Minibinder edits against a Caulobacter DUF1579 protein

The target was a DUF1579 domain-containing protein from an unclassified Caulobacter, possibly one domain of it.

Target sequence: MSHAPSTAAALTGVWNGRYSYDGPYAPGDFVAVLFETGGHVGGTTHEPDWTGTTADRLLYATLEGARQGCDVRFAKTYDGSGGQTHTVRYQGELSPCGTEIEGAWAVPGVCTGRFLMIRPAGKAVAVEREAVEAV

Starting binder: SREEEREEIMLRTMGLGAGASLDEKREFMKELLEELKEQYAGQSDEVEKITDDDIDDQMAEIKKLEKRRKKRKKKKAAA

Folding the sequences together gives this model.
């Protein structure tokens, strides 16, 4: 006997995020587009290039990681844009409603901080239910 | 509060709030989506479930929050 799926939706979709530092630096804003297949999480991000040679330049990164229940972990690796190629480890929790991921990030041996990623609740939940019915 | 934190994150979308139009914000999100689909082309059917509708949901929420913030600023100025 099948139930309608829980409201703990897959991470697939568009997320808005902010990261902050455990030091005296300004926070960064970013947009992430994620997908989740079988517990694997992939995606990309954009964020402003605060390294400063042009105001319009963006930093791009790829995300690779996993979700197990509410536990979300991924490596965010910059692609060379703005001269950045390092990897940031992100580790956080998905909220019960599925609209927030909150946790900590680290660049090992360099710096650490916190992050929050959010998305709107309405249409993503409705699309998931309709997709289940269409199968 | 968390609600205020969520609002600020949505309104600042990639730090673009200081002059970026809604159309510019939409275009940036479309670029990210296209990059994801290029990177994972042929590797995951789940990527194809992310569409312009997801971006439209984001843009609708941003529009709503911008209108609410403008109303709050007018009330403060009137005091």

All structures and binding effects described here were predicted from computer models of the interface, not measured.

Step 1. The binder edits Ile9Phe/Tyr40Thr were predicted to impair binding severely. Ile9, in helix 1, had rested against the target's Asn16, Gly17, Arg18, Leu116 and Ile118. Tyr40, in helix 2, had covered target Phe35 and hydrogen-bonded to target Glu64. The variant could not be placed reliably. Crowding at the first position or a lost ring at the second could have been responsible. The starting design remained the incumbent.

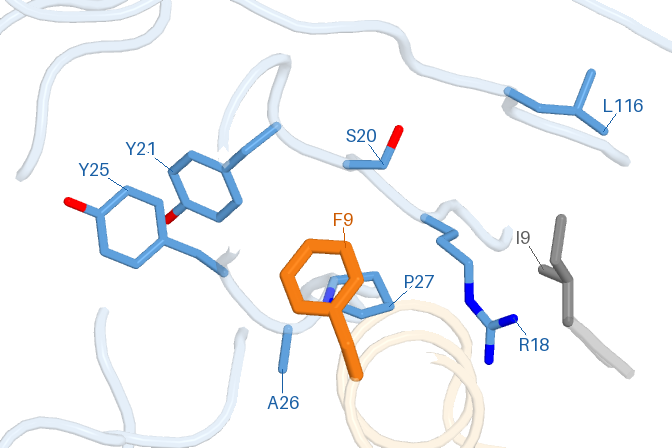
Ile9Phe laid onto the earlier pose, with the old side chain gray, the new one orange and target residues, including Arg18 and Leu116, blue. Throughout, dashed lines are the polar contacts of just the one model drawn; a bond that most other predictions lack is treated as absent in the text.

Step 2. Ile50Tyr was also predicted to impair binding greatly, and was dropped. Ile50, in a binder loop, had fitted against the target's Thr12, Gly13 and Val33. With tyrosine there, no dependable binding arrangement emerged. A long ring with a polar tip may have been too much for a spot that accommodated a compact aliphatic side chain.

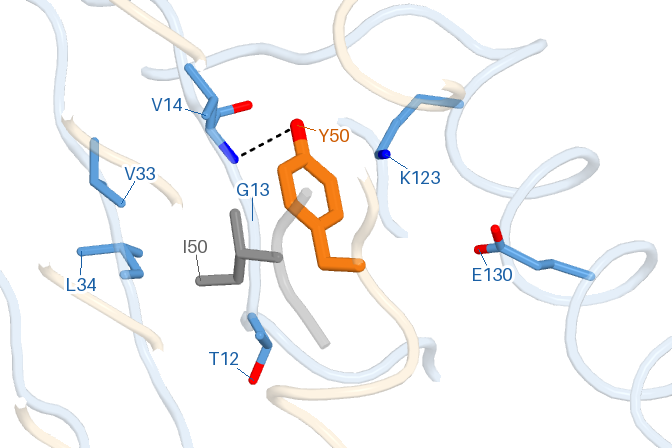
Ile50Tyr near target Thr12, Gly13, Val14 and Val33.

Step 3. Met14Pro/Val47Ala was predicted to improve binding and became the incumbent. In the loop after helix 1, Met14 had touched only target Val31, whereas proline met the target's Asp29, Phe30, Val31 and Pro48. In helix 3, Ala47 kept the contact that valine had made with target Phe35. Elsewhere, binder Met29 reached target His46 and binder Glu46 reached target Glu36, while binder Leu32 left target Val31. Proline's broader footing and restricted backbone offered a plausible explanation, but the edits were not tested separately.

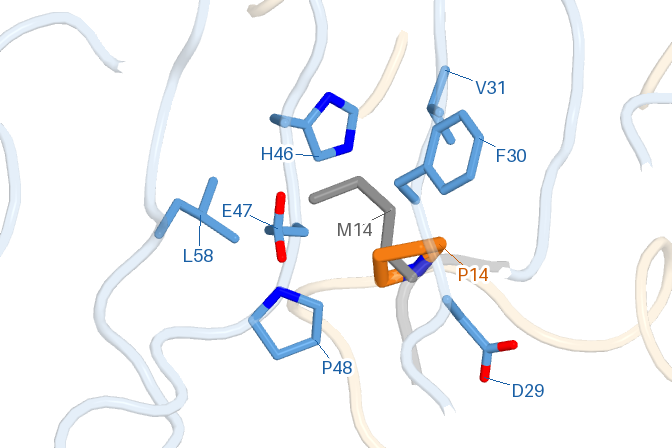
Met14Pro beside target Asp29, Phe30, Val31 and Pro48.

Step 4. Glu61Phe left predicted binding essentially unchanged and was not kept. Both side chains lay against target Pro120 from helix 4, so the aromatic ring found no new partner. Binder Ile9 and Arg12 gained backbone hydrogen bonds with target Asn16, while binder Arg2 and Glu5 slipped off target Leu116. These shifts may have offset one another.

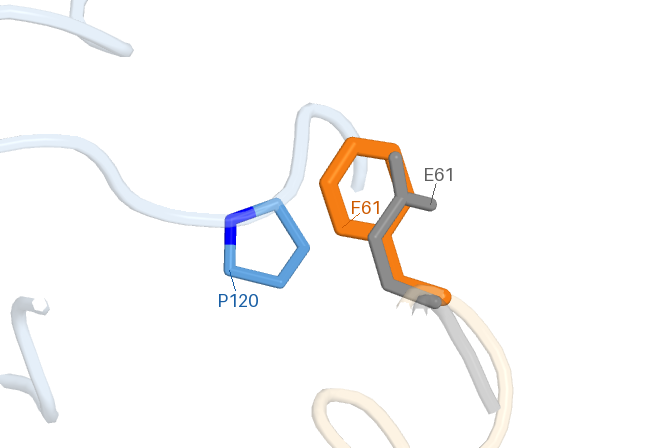
Glu61Phe next to target Pro120.

Step 5. With Asp57Glu, predicted binding again held level, and the incumbent stayed. Asp57, in helix 4, had formed a salt bridge with target Lys123. Glutamate, one methylene longer, leaned against target Pro120 instead. Either the bridge contributed little or the new contact made up for it.

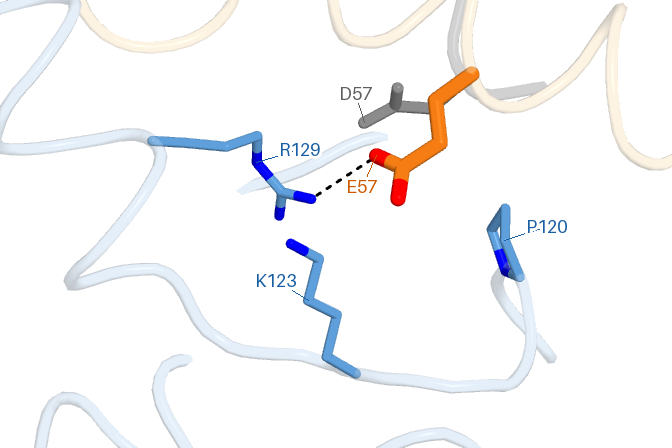
Asp57Glu with target Pro120, Lys123 and Arg129.

Step 6. Glu5Leu/Asp54Gly was predicted to impair binding and was discarded. In helix 1, Leu5 preserved glutamate's contact with target Leu116 and added target Arg18. In helix 4, glycine gave up Asp54's salt bridge to target Lys123 and only grazed target Ala124. The hydrogen bond from binder Glu46 to target Thr12 also disappeared. Glycine removed a charge and tends to loosen helices, but the leucine could equally have contributed to the decline.

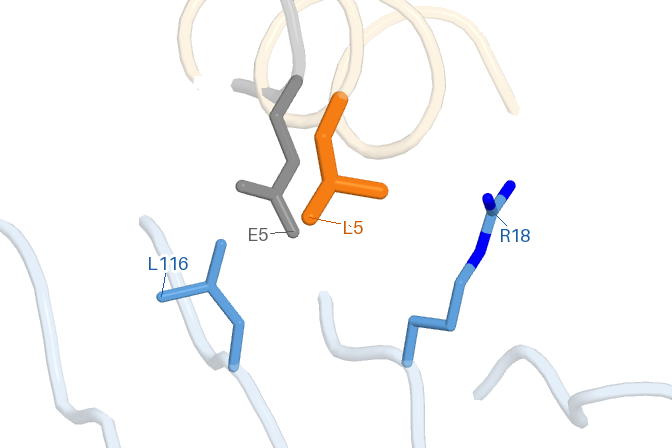
Glu5Leu beside target Arg18 and Leu116.

Step 7. For Asp53Pro, the prediction was a large impairment of binding, so it was rejected. Asp53, in helix 4, had made no lasting contact with the target, yet the variant had no reliable bound structure. The cause was therefore probably indirect. Proline lacks a backbone amide hydrogen and constrains the chain, which may have disturbed this helix and the placement of its neighbours.

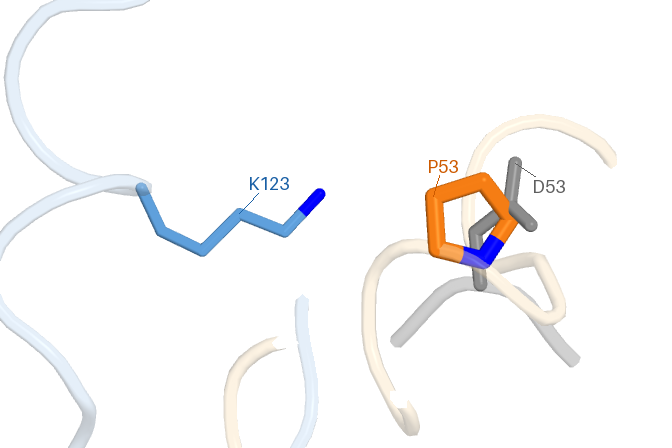
Asp53Pro near target Lys123.

Step 8. Arg6Tyr was predicted to impair binding and was set aside. From helix 1, Arg6 had lain against the target's Glu100 and Ile118, formed a salt bridge with Glu100 and hydrogen-bonded to the backbone of Arg119. Tyrosine retained only the Ile118 contact. The ring could apparently stand in for arginine's hydrocarbon stem, but not for its charged, hydrogen-donating tip.

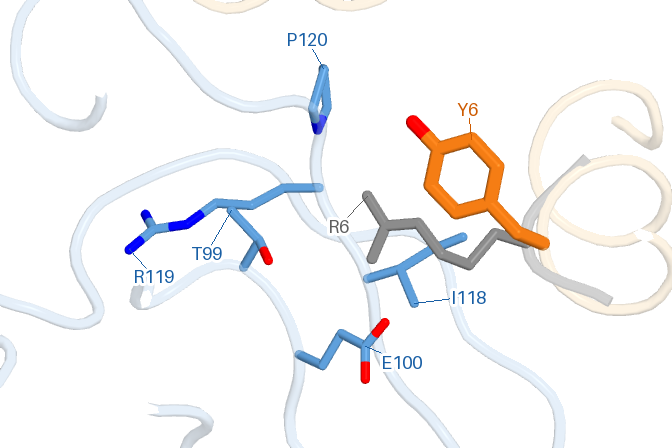
Arg6Tyr among target Glu100, Ile118 and Arg119.

Step 9. Arg12Tyr likewise was predicted to impair binding, leaving the incumbent in place. Arg12, in the loop after helix 1, had formed a salt bridge with target Asp29 while sitting close to the positive target Arg18. Tyrosine removed that like-charge pairing and still touched Asp29, but could not form the bridge. Binder Met29 also lost the target's Val31 and His46. The attraction seemed to be worth more than relief from the repulsion.

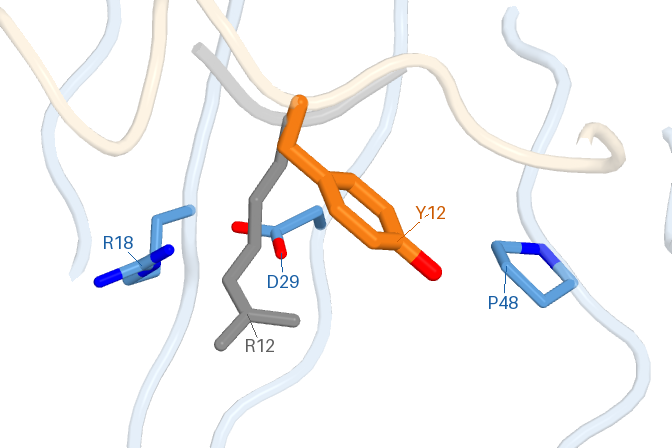
Arg12Tyr with target Arg18, Asp29 and Pro48.

Step 10. The prediction for Arg2Trp was impaired binding, and it was not retained. Near the start of helix 1, Arg2 had formed salt bridges with the target's Glu100 and Glu102 and touched its Leu116. Tryptophan merely brushed Glu100, and binder Glu5 lost Leu116 as well. As in step 8, a neutral aromatic side chain appeared a poor substitute for arginine at this acidic patch.

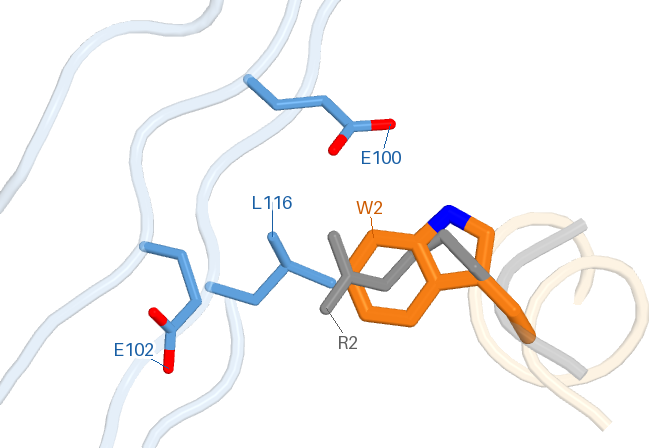
Arg2Trp facing target Glu100, Glu102 and Leu116.

Step 11. Glu5Ile was predicted to impair binding sharply and was dropped. Glu5 had rested on target Leu116 from helix 1, while isoleucine made no persistent contact. A hydrophobic neighbour on the target was evidently no guarantee that a hydrophobic edit would help. Branching close to the backbone might have altered the local fit, though so small a contact change did not explain so large an effect.

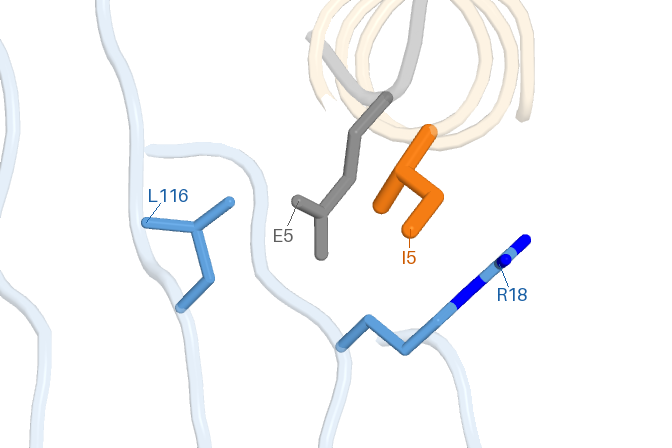
Glu5Ile near target Arg18 and Leu116.

Step 12. Ile50Leu was predicted to impair binding and was rejected. In this binder loop, leucine still met the target's Thr12 and Gly13 but no longer reached its Val33. Binder Leu32 picked up Val33, while binder Met29 lost the target's Val31 and His46. Leucine and isoleucine have the same size and branch at different points. Together with step 2, this suggested a site sensitive to side-chain shape.

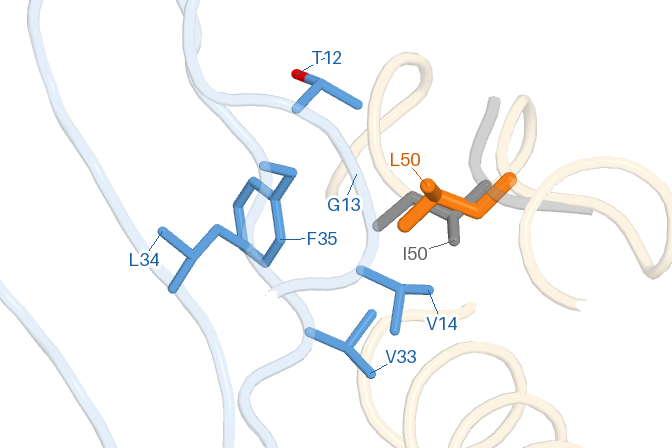
Ile50Leu beside target Thr12, Gly13 and Val33.

Step 13. Glu5Lys/Ile9Val, both in helix 1, was predicted to impair binding heavily and was discarded. Lysine had only marginal contact with target Leu116, which binder Arg2 also lost. Valine kept all of isoleucine's partners, the target's Asn16, Gly17, Arg18, Leu116 and Ile118, though it may have filled the space less completely. The charge reversal near target Arg18 could also have been unfavorable. Neither edit could be blamed alone.

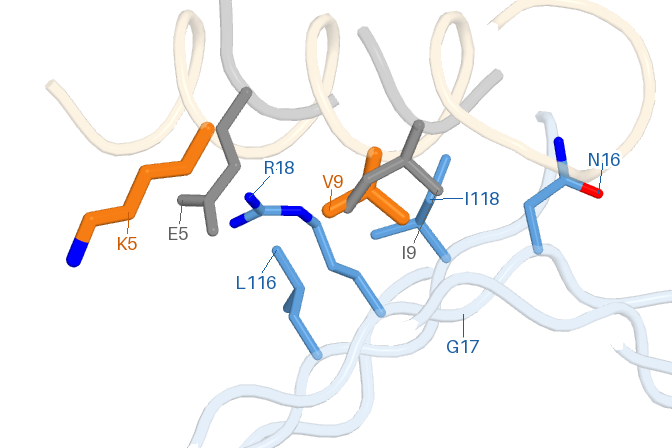
Ile9Val and Glu5Lys with target Asn16, Gly17, Arg18, Leu116 and Ile118.

Step 14. Leu36Phe was predicted to improve binding, and the variant took over as incumbent. From helix 2, leucine had touched the target's Val33 and Thr44. Phenylalanine lay across its Val33, Phe35 and Gly43. Binder Leu32 regained target Val31, and binder Glu8 settled against target Arg18. The broad ring probably covered this hydrophobic strand surface better, with room provided by Gly43's lack of a side chain.

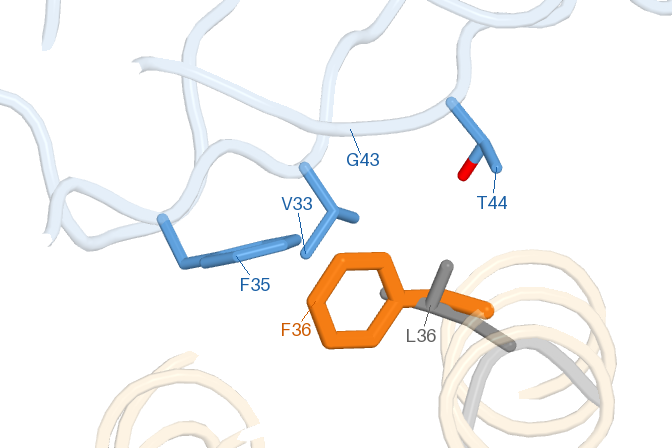
Leu36Phe over target Val33, Phe35, Gly43 and Thr44.

Step 15. Gln39Lys made no appreciable difference to predicted binding and was not adopted. Gln39, in helix 2, had only skimmed the target's Thr44 and Thr62. Lysine made firmer contact with Thr62 but formed no salt bridge, which may be why the added charge brought no benefit.

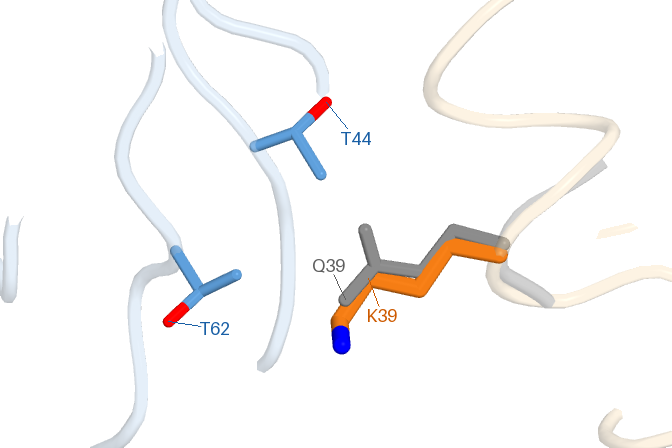
Gln39Lys near target Thr44 and Thr62.

Step 16. Predicted binding was about the same with Gln58Thr, so the incumbent stood. From helix 4, Gln58 had hydrogen-bonded to target Asn16 and the backbone of target Val14, and had touched Val14 and target Pro120. The shorter threonine hardly reached any of them. Those hydrogen bonds may have offered little net gain, since polar groups must give up water to form them.

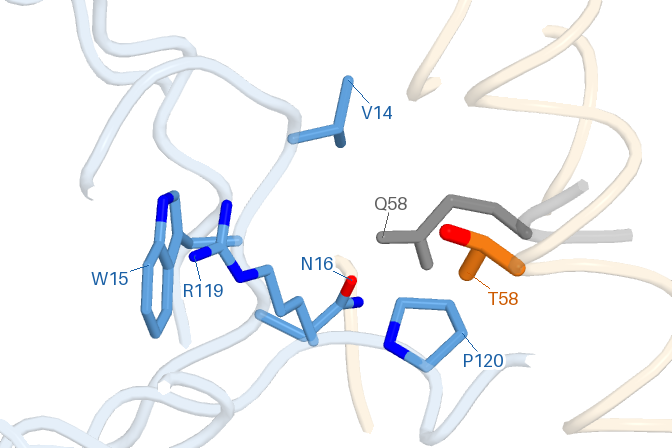
Gln58Thr with target Val14, Asn16 and Pro120.

Step 17. Gly17Pro was predicted to improve binding and joined the incumbent. Neither residue made sustained contact with the target from this position in the binder's loop between helices 1 and 2. Elsewhere, binder Tyr40 gained target Thr44 and binder Glu8 lost its close contact with target Arg18. These shifts did not clearly explain the gain. Replacing flexible glycine with proline may have steadied the loop in a shape suited to binding.

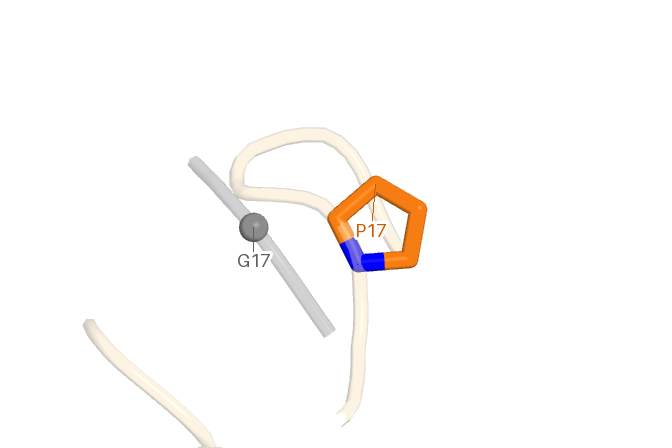
Gly17Pro, with no target residue close enough to be drawn.

Step 18. Pro14Glu/Glu35Met was predicted to impair binding and was not kept. In the binder loop, glutamate lost all of proline's contacts with the target's Asp29, Phe30, Val31 and Pro48. In helix 2, Met35 settled against target Tyr60, which Glu35 had only approached, and binder Leu16 picked up target Pro48. Losing the proline and bringing an acid near Asp29 was a plausible cause, consistent with step 3, although the paired edits left it unproven.

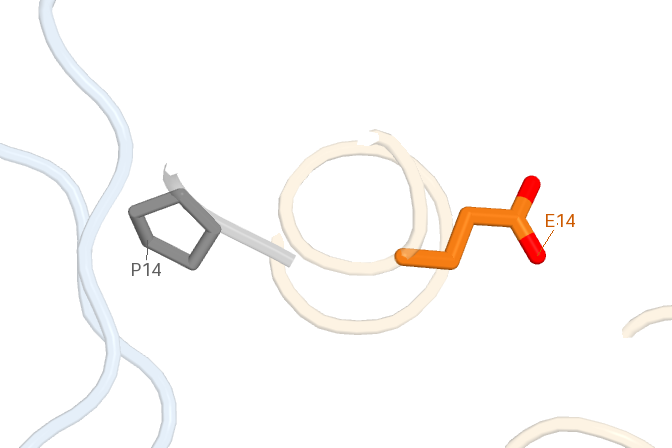
Pro14Glu, shown with the old binder laid onto the new pose and no target residue close enough to be drawn.

The best design overall was the incumbent from step 17, carrying Met14Pro/Gly17Pro/Leu36Phe/Val47Ala. It was predicted to bind far better than the starting design, and its interface was modelled with confidence.

Final binder: SREEEREEIMLRTPGLPAGASLDEKREFMKELLEEFKEQYAGQSDEAEKITDDDIDDQMAEIKKLEKRRKKRKKKKAAA

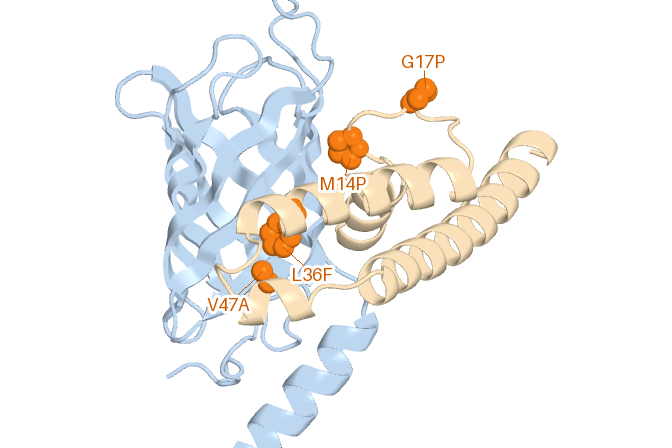
The whole final complex, with the target pale blue, the binder pale orange and the side chains that differ from the start as orange spheres.

The predictions favored a binder that covered the target's hydrophobic strand surface with closely fitted side chains. Binder position 36 preferred phenylalanine over target Val33 and Phe35, with binder Tyr40 and Ala47 also meeting Phe35. Position 50 preferred isoleucine against target Thr12, Gly13 and Val33. Binder Ile9 sat against target Asn16 through Arg18, Leu116 and Ile118, and appeared worth preserving, although it was only changed in paired edits.

Around that core, the predictions favored arginine at binder positions 2 and 6, facing the acidic patch at target Glu100, and at position 12, facing target Asp29. They also favored proline in the loop after helix 1, directly at position 17 and with less certainty at position 14. The edits tried at binder positions 39, 57, 58 and 61 were tolerated without gain.

The changes to avoid, by these predictions, were aromatic replacements for those arginines, leucine or tyrosine at position 50, and proline at position 53 in helix 4. Glu5 was also best left alone, since every variant that replaced it fared worse, though only isoleucine was tested by itself.